Designing a minibinder against a Microviridae nonstructural protein

This site on the nonstructural protein of Microviridae sp. posed a mixed chemical problem. Its strands and loops present aromatic and aliphatic side chains beside lysines and exposed backbone groups, so a binder has to cover greasy surface while finding partners for the polar atoms it takes away from water. All structures and binding effects here were computed, and none was measured at the bench.

Target sequence: MKHGIYSVYDSAIEAYLRPFPAPADGAAIRSFQDEVLTPDSPMNQHPEHYSLFKVSTFDDASGEMQKELPIVLAKAHEIMAHAKNQIINIEEKRQGAQ

Starting 66-residue binder: MTVEELKAEYEEVKEEYLEMSENGEEPSDELIKKAHKVQLAIAFGPDDENKDEFQEIKAEYQELLQ

Predicted starting complex, target first:
């Protein structure tokens, strides 16, 4: 079975943070979104510095990490912008329900 | 990195990746390094006047790796 290996790149320090596995890209993206939306997280405080990458694939049959081209999966500032728009839409619905 | 530099770097990555794939080879360390440079420019590039061009390259890159 193959497992995606993911990491958040921090552009302020020009480095990838500690890598983590996830069962699918969507799971890694959701974990990143949860962190970005956590008020005390640096990713919430400075979203312009953080993006989620898939950096490798781990094969649990061989123990090998595959050489592959990295790909950006999500940007923290886009997650913040989307969440802000959802809050605005909720407020409009509450007012319109009257 | 300028949009012209990004486009040029991306075209190099695309050419090398297609050649590597055609030959059934693994990507070289040099190719991975170039691809990383392109991906960083996409991930942290400007959000303003060049955004559409950066998004086009991002979409092409994702399609290429399918």
């Amino acid at each position: 079975m193959k497992h995606g290996i993911y990491s958040v790149y921090d552009s302020a320090i020009e480095a990838y943070l500690r890598p983590f596995p996830a069962p699918a890209d969507g799971a890694a993206i959701r974990s990143f979104q949860d962190e970005v939306l956590t008020p005390d997280s640096p990713m919430n405080q400075h979203p312009e510095h953080y993006s989620l990458f898939k950096v490798s694939t781990f094969d649990d049959a061989s123990g090998e990490m595959q050489k592959e081209l990295p790909i950006v999966l999500a940007k923290a500032h886009e997650i913040m912008a989307h969440a802000k728009n959802q809050i605005i839409n909720i407020e409009e619905k509450r007012q319109g329900a009257q | 990195m300028t949009v012209e530099e990004l486009k040029a770097e991306y075209e190099e990555v695309k050419e090398e990746y297609l050649e590597m794939s055609e030959n059934g080879e693994e990507p070289s360390d040099e190719l991975i390094k170039k691809a990383h440079k392109v991906q960083l420019a996409i991930a942290f590039g400007p959000d303003d006047e060049n955004k559409d061009e950066f998004q086009e390259i991002k979409a092409e890159y994702q399609e290429l790796l399918q």

The binder started with its second helix against the site, flanked by contacts from helix 1, the loop after it and helix 3. Each variant was built on the best design so far, called the reference, and compared with it.

1. F44→M seemed not to matter for predicted binding. On helix 2, the phenylalanine ring had touched target Y9, S11, H49, Y50 and S51. Methionine reached only S11, and binder A43 lost touch with target F53. A flexible hydrophobic side chain may have been an adequate substitute, though the contacts do not explain why the losses cost so little. The starting design remained the reference.

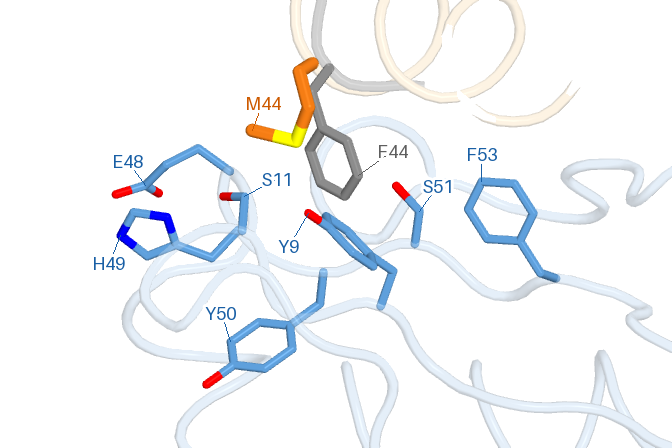
F44→M, with the old side chain in gray, the new one in orange and target residues including Y9, S11, H49, Y50 and S51 in blue. Each close-up shows one of several predicted models, with close polar atoms joined by dashes; the text follows the consensus of the predictions, so the two can differ.

2. Predicted binding after L31→M and L40→D was worse than that of the reference. These helix 2 leucines had rested on target L69 and Y9, respectively, and the variant could not be placed reliably on the target. A carboxylate pressed against an aromatic ring would plausibly be costly, but the two edits were not separated. Both were dropped.

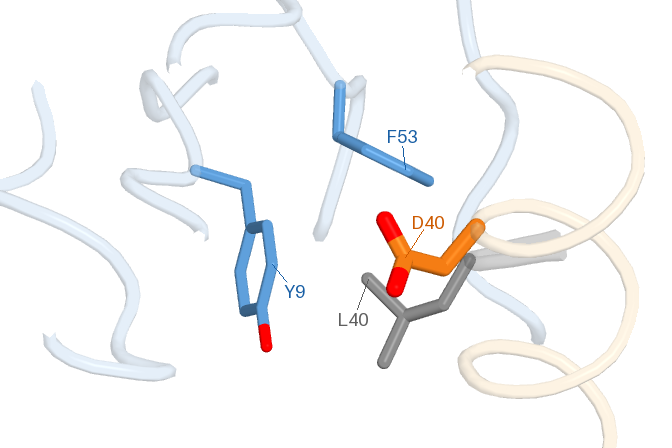
L40→D beside target Y9 and F53.

3. Given A43→G, the variant was expected to roughly equal the reference in binding. The alanine methyl on helix 2 had sat against target F53 and V72, whereas glycine made a backbone hydrogen bond to target S51. Binder Y61 also gained contact with target P70. The gains may have offset the lost methyl, and alanine stayed.

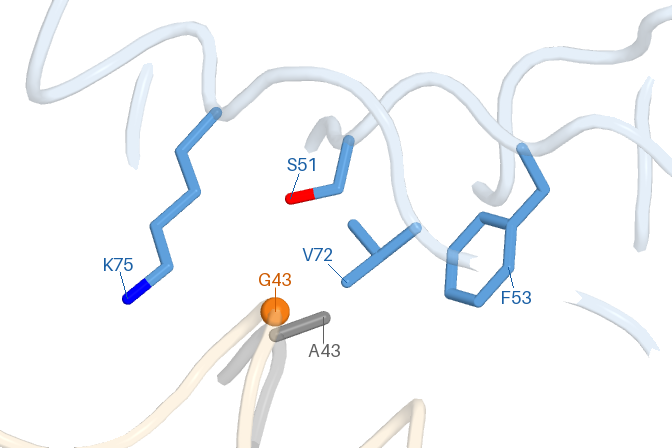
A43→G among target S51, F53, V72 and K75.

4. H36→Q appeared to help binding in the prediction. Histidine, in the middle of helix 2, had hydrogen-bonded to target Y16 and leaned on both Y16 and P70. Glutamine kept the bond and the contact with Y16, while binder Y61 now met target P70. Its flexible amide may have satisfied the tyrosine while letting helix 3 settle closer. This variant became the reference.

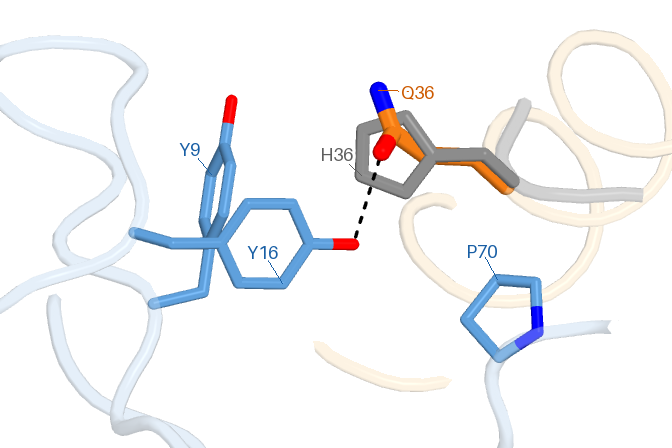
H36→Q near target Y9, Y16 and P70.

5. With Q39→V and Y61→L, modelled binding was far worse than the reference's. Q39 on helix 2 had hydrogen-bonded to the backbone of target V72 and touched F53 and I71. Y61 on helix 3 had bonded to the backbone of target P70 and lain against P70 and I71. No dependable pose emerged. Neither new side chain can form a hydrogen bond, a likely cause, although the blame cannot be divided between them.

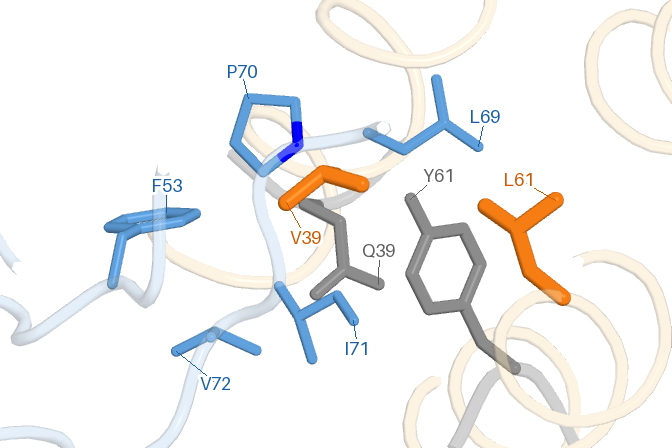
Q39→V and Y61→L with target F53, L69, P70, I71 and V72.

6. The E56→A variant was expected to bind about as well as the reference. Neither residue at this helix 3 position made lasting contact with the target, so the carboxylate presumably contributed little to the interface. The edit was not kept.

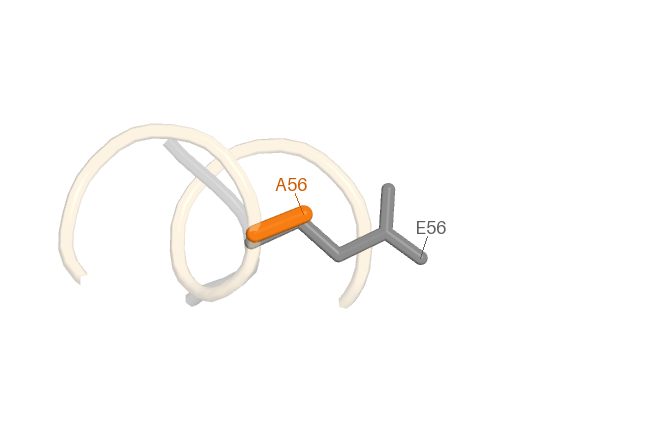
E56→A, with no target residue close enough to draw.

7. Q36→R seemed to hurt predicted binding. Arginine still lay against target Y16 but lost glutamine's hydrogen bond to it, and binder Q39 picked up a contact with target P70. Arginine can donate hydrogen bonds, but its greater length may have put the donors in the wrong place. Glutamine stayed.

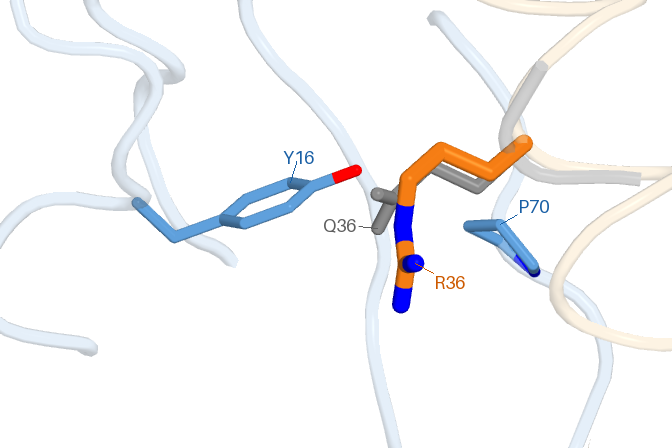
Q36→R next to target Y16 and P70.

8. Computed binding after I42→D was far below that of the reference. The backbone at this helix 2 position kept its hydrogen bond to target K75, and aspartate added a salt bridge to the same lysine. Elsewhere, binder I32 gained target L69, but binder P27 lost its packing against target K67 and E68, and Q36 lost its bond to target Y16. The ion pair may have come at the price of shifting the whole binder.

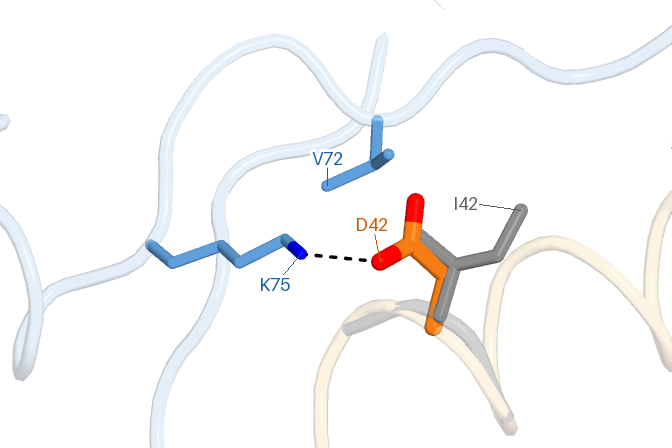
I42→D alongside target V72 and K75.

9. Given K14→R and A59→E, the variant was expected to surpass the reference in binding. Position 14 on helix 1 and position 59 on helix 3 had no persistent target contact before or after, so the contacts offer no explanation. Helix stability or overall charge might have been involved, and neither edit can be credited alone. Both were carried forward.

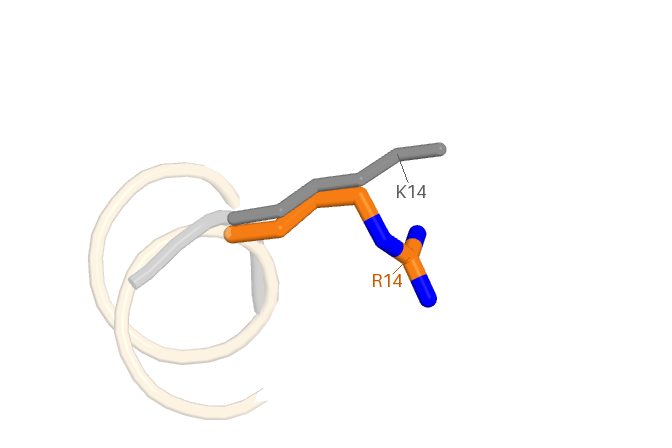
K14→R, with no target residue within drawing range.

10. Y17→A looked very damaging to predicted binding. The tyrosine had reached from helix 1 to target L69, which binder P27, L31 and A35 also surrounded. With alanine, the complex had no trustworthy arrangement. A methyl was probably too small to complete this hydrophobic enclosure, and tyrosine was retained.

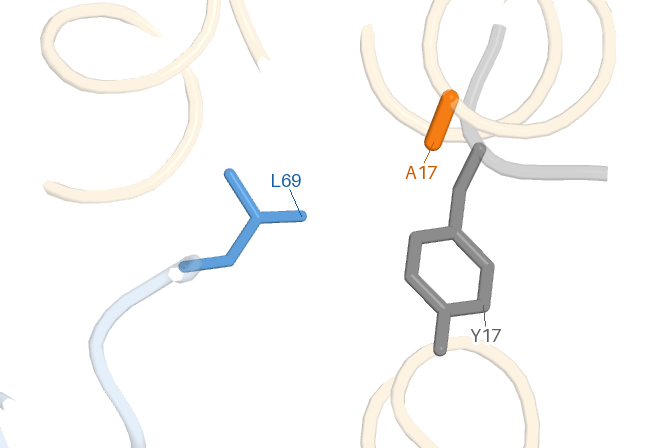
Y17→A facing target L69.

11. Predicted binding after Q55→D was better than that of the reference. The glutamine on helix 3 had no stable target contact, and aspartate sat near the like charge of target E78. That would ordinarily be repulsive, so the contacts do not account for the gain. The variant became the reference.

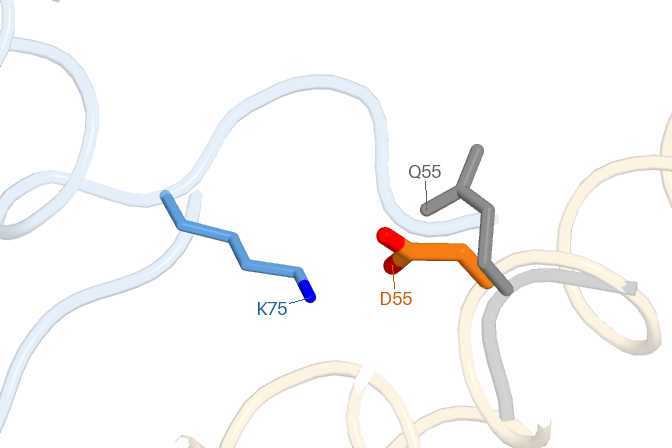
Q55→D shown with target K75.

12. With D29→T, the variant was expected to match the reference in binding. Near the start of helix 2, a salt bridge to target K67 became a hydrogen bond, and binder I32 gained contact with target E68. A neutral polar partner apparently served this lysine about as well as a charged one. Aspartate stayed.

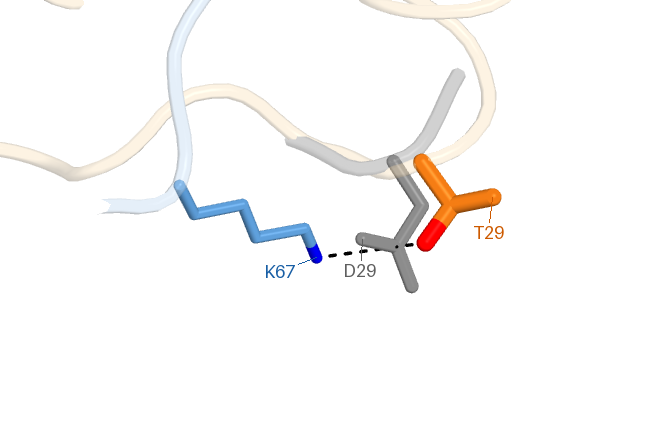
D29→T beside target K67.

13. Q36→L seemed to hurt modelled binding badly. Leucine touched target Y16 and P70 but could not replace glutamine's hydrogen bond to Y16, and binder Y61 lost contact with target L69. Histidine and glutamine both made that bond, while arginine and leucine did not, which suggests that covering the tyrosine was not enough.

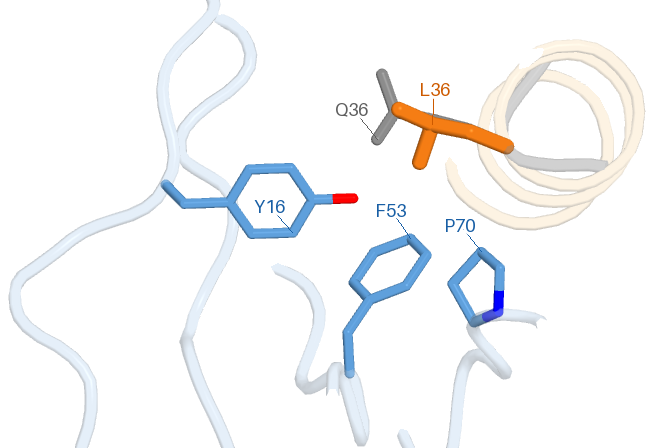
Q36→L among target Y16, F53 and P70.

14. After L31→I, predicted binding was far worse than the reference's. Isoleucine still touched target L69, as leucine had, but binder Y61 no longer did. Isoleucine branches next to the backbone, which may have disturbed helix 2 or the fit around L69. The visible change was small for so large a penalty.

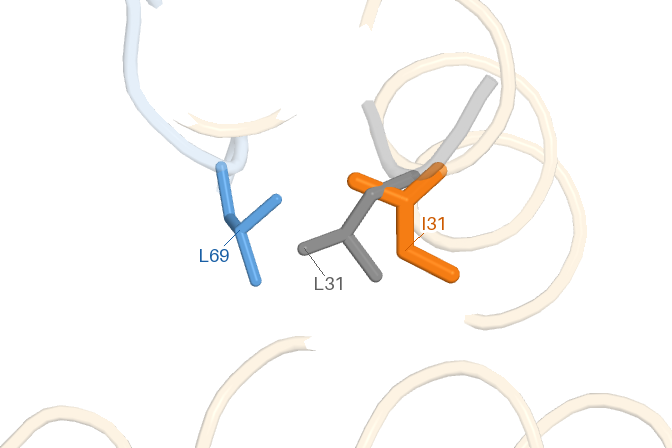
L31→I against target L69.

15. Given F44→S, the variant was expected to fall far short of the reference in binding. Serine kept none of the ring's contacts with target Y9, S11, H49, Y50 and S51, and binder A43 exchanged target F53 and V72 for K75. Since methionine had been tolerated, the position probably needed hydrophobic bulk more than aromaticity itself.

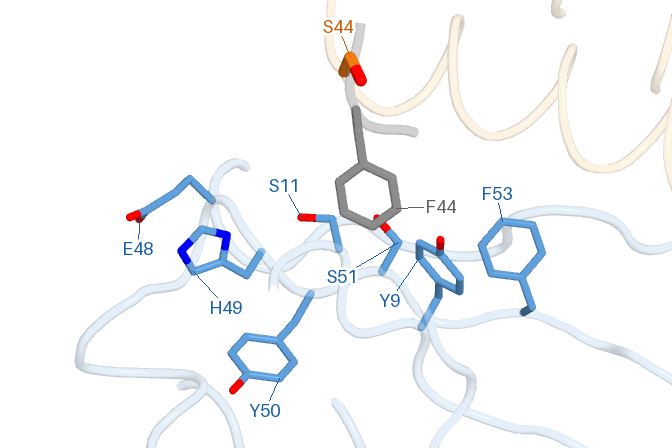
F44→S with target residues including Y9, S11, H49, Y50 and S51.

16. Q36→R together with F44→Y appeared to weaken predicted binding. Arginine again touched target Y16 without bonding to it. Tyrosine kept most of the phenylalanine's contacts and added hydrogen bonds to the backbones of target Y9, H49 and S51 and to the S51 side chain. It lost target Y50, however, and binder A43 lost target F53. Q36→R had already been unfavorable alone, so tyrosine's own effect remained unknown. Neither edit was kept.

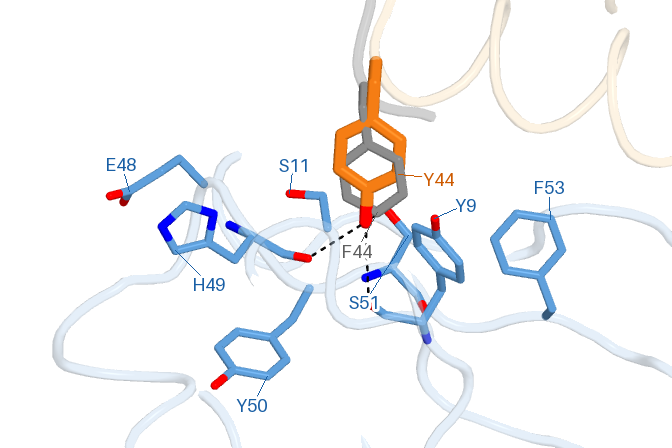
F44→Y amid target residues including Y9, S11, H49, Y50 and S51.

17. Computed binding after Y17→M and L31→E was much poorer than that of the reference. Both original residues had bordered target L69, and the variant found no convincing placement. Removing a ring and adding a charge beside that leucine probably spoiled its nonpolar surroundings, though either edit could have dominated.

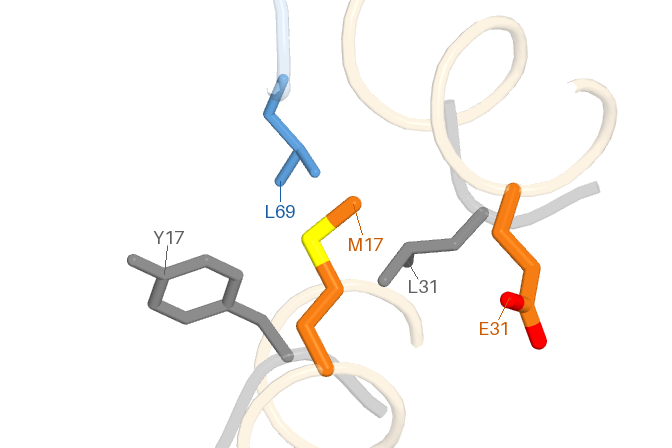
Y17→M and L31→E near target L69, with the variant laid onto the earlier design's pose.

18. Given K58→Q, the variant was expected to surpass the reference in binding by a wide margin. The lysine on helix 3 had made no consistent target contact, whereas glutamine hydrogen-bonded to the backbone of target V72. Binder Q39 kept its own bond to that backbone but lost contact with target F53. A neutral amide suits an exposed strand backbone, and the new bond likely helped anchor helix 3. The edit was carried forward.

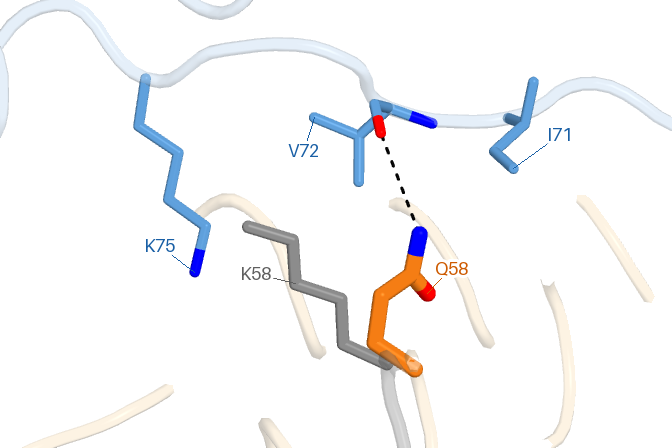
K58→Q near target I71, V72 and K75.

19. A43→L seemed to reduce predicted binding sharply. Leucine kept alanine's contacts with target F53 and V72 and also reached S51 and K75, while binder Q39 gained packing against target F53 and V72. However, binder I42 lost its backbone bond to target K75, and F44 lost target H49 and Y50. With glycine tolerated earlier, the likely reading is that leucine wedged this end of helix 2 away from the target.

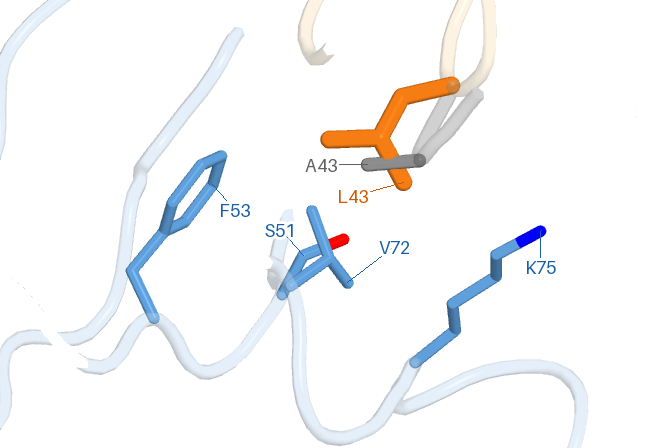
A43→L among target S51, F53, V72 and K75.

The best design overall was variant 18, carrying K14→R, H36→Q, Q55→D, K58→Q and A59→E. It was predicted to bind far better than the start, and its confidently modelled interface also included a salt bridge from binder K51 to target E78.

Final sequence: MTVEELKAEYEEVREEYLEMSENGEEPSDELIKKAQKVQLAIAFGPDDENKDEFDEIQEEYQELLQ

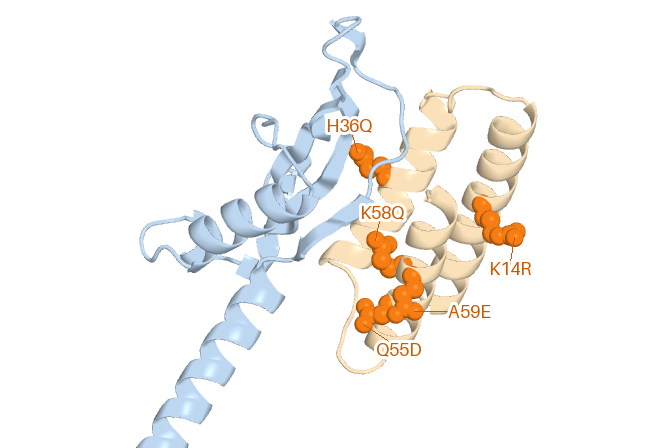
The whole final complex, with the target in pale blue, the binder in pale orange and side chains that differ from the start as orange spheres.

The predictions favored a binder with a hydrophobic grip at each end of the site. Around target L69 they preferred binder Y17 and L31, where even the isomer isoleucine fared poorly. Against target Y9, S11 and H49 to S51 they favored a large nonpolar side chain at binder position 44, either phenylalanine or methionine, next to a small one at 43.

Between those patches they favored neutral side chains that make hydrogen bonds: binder Q36 to target Y16, Q58 and Q39 to the backbone of target V72, and Y61 to the backbone of target P70, although Q39 and Y61 were only tested together. At the rim, either aspartate or threonine at binder position 29 suited target K67.

They disfavored shrinking binder Y17, a small polar residue at 44, bulk at 43, aspartate at 42 and side chains at 36 that missed the bond to target Y16. Acids at binder positions 31 and 40 were also suspect, though tried only in paired edits. An added salt bridge or extra packing did not improve predicted binding when established contacts were lost along with it.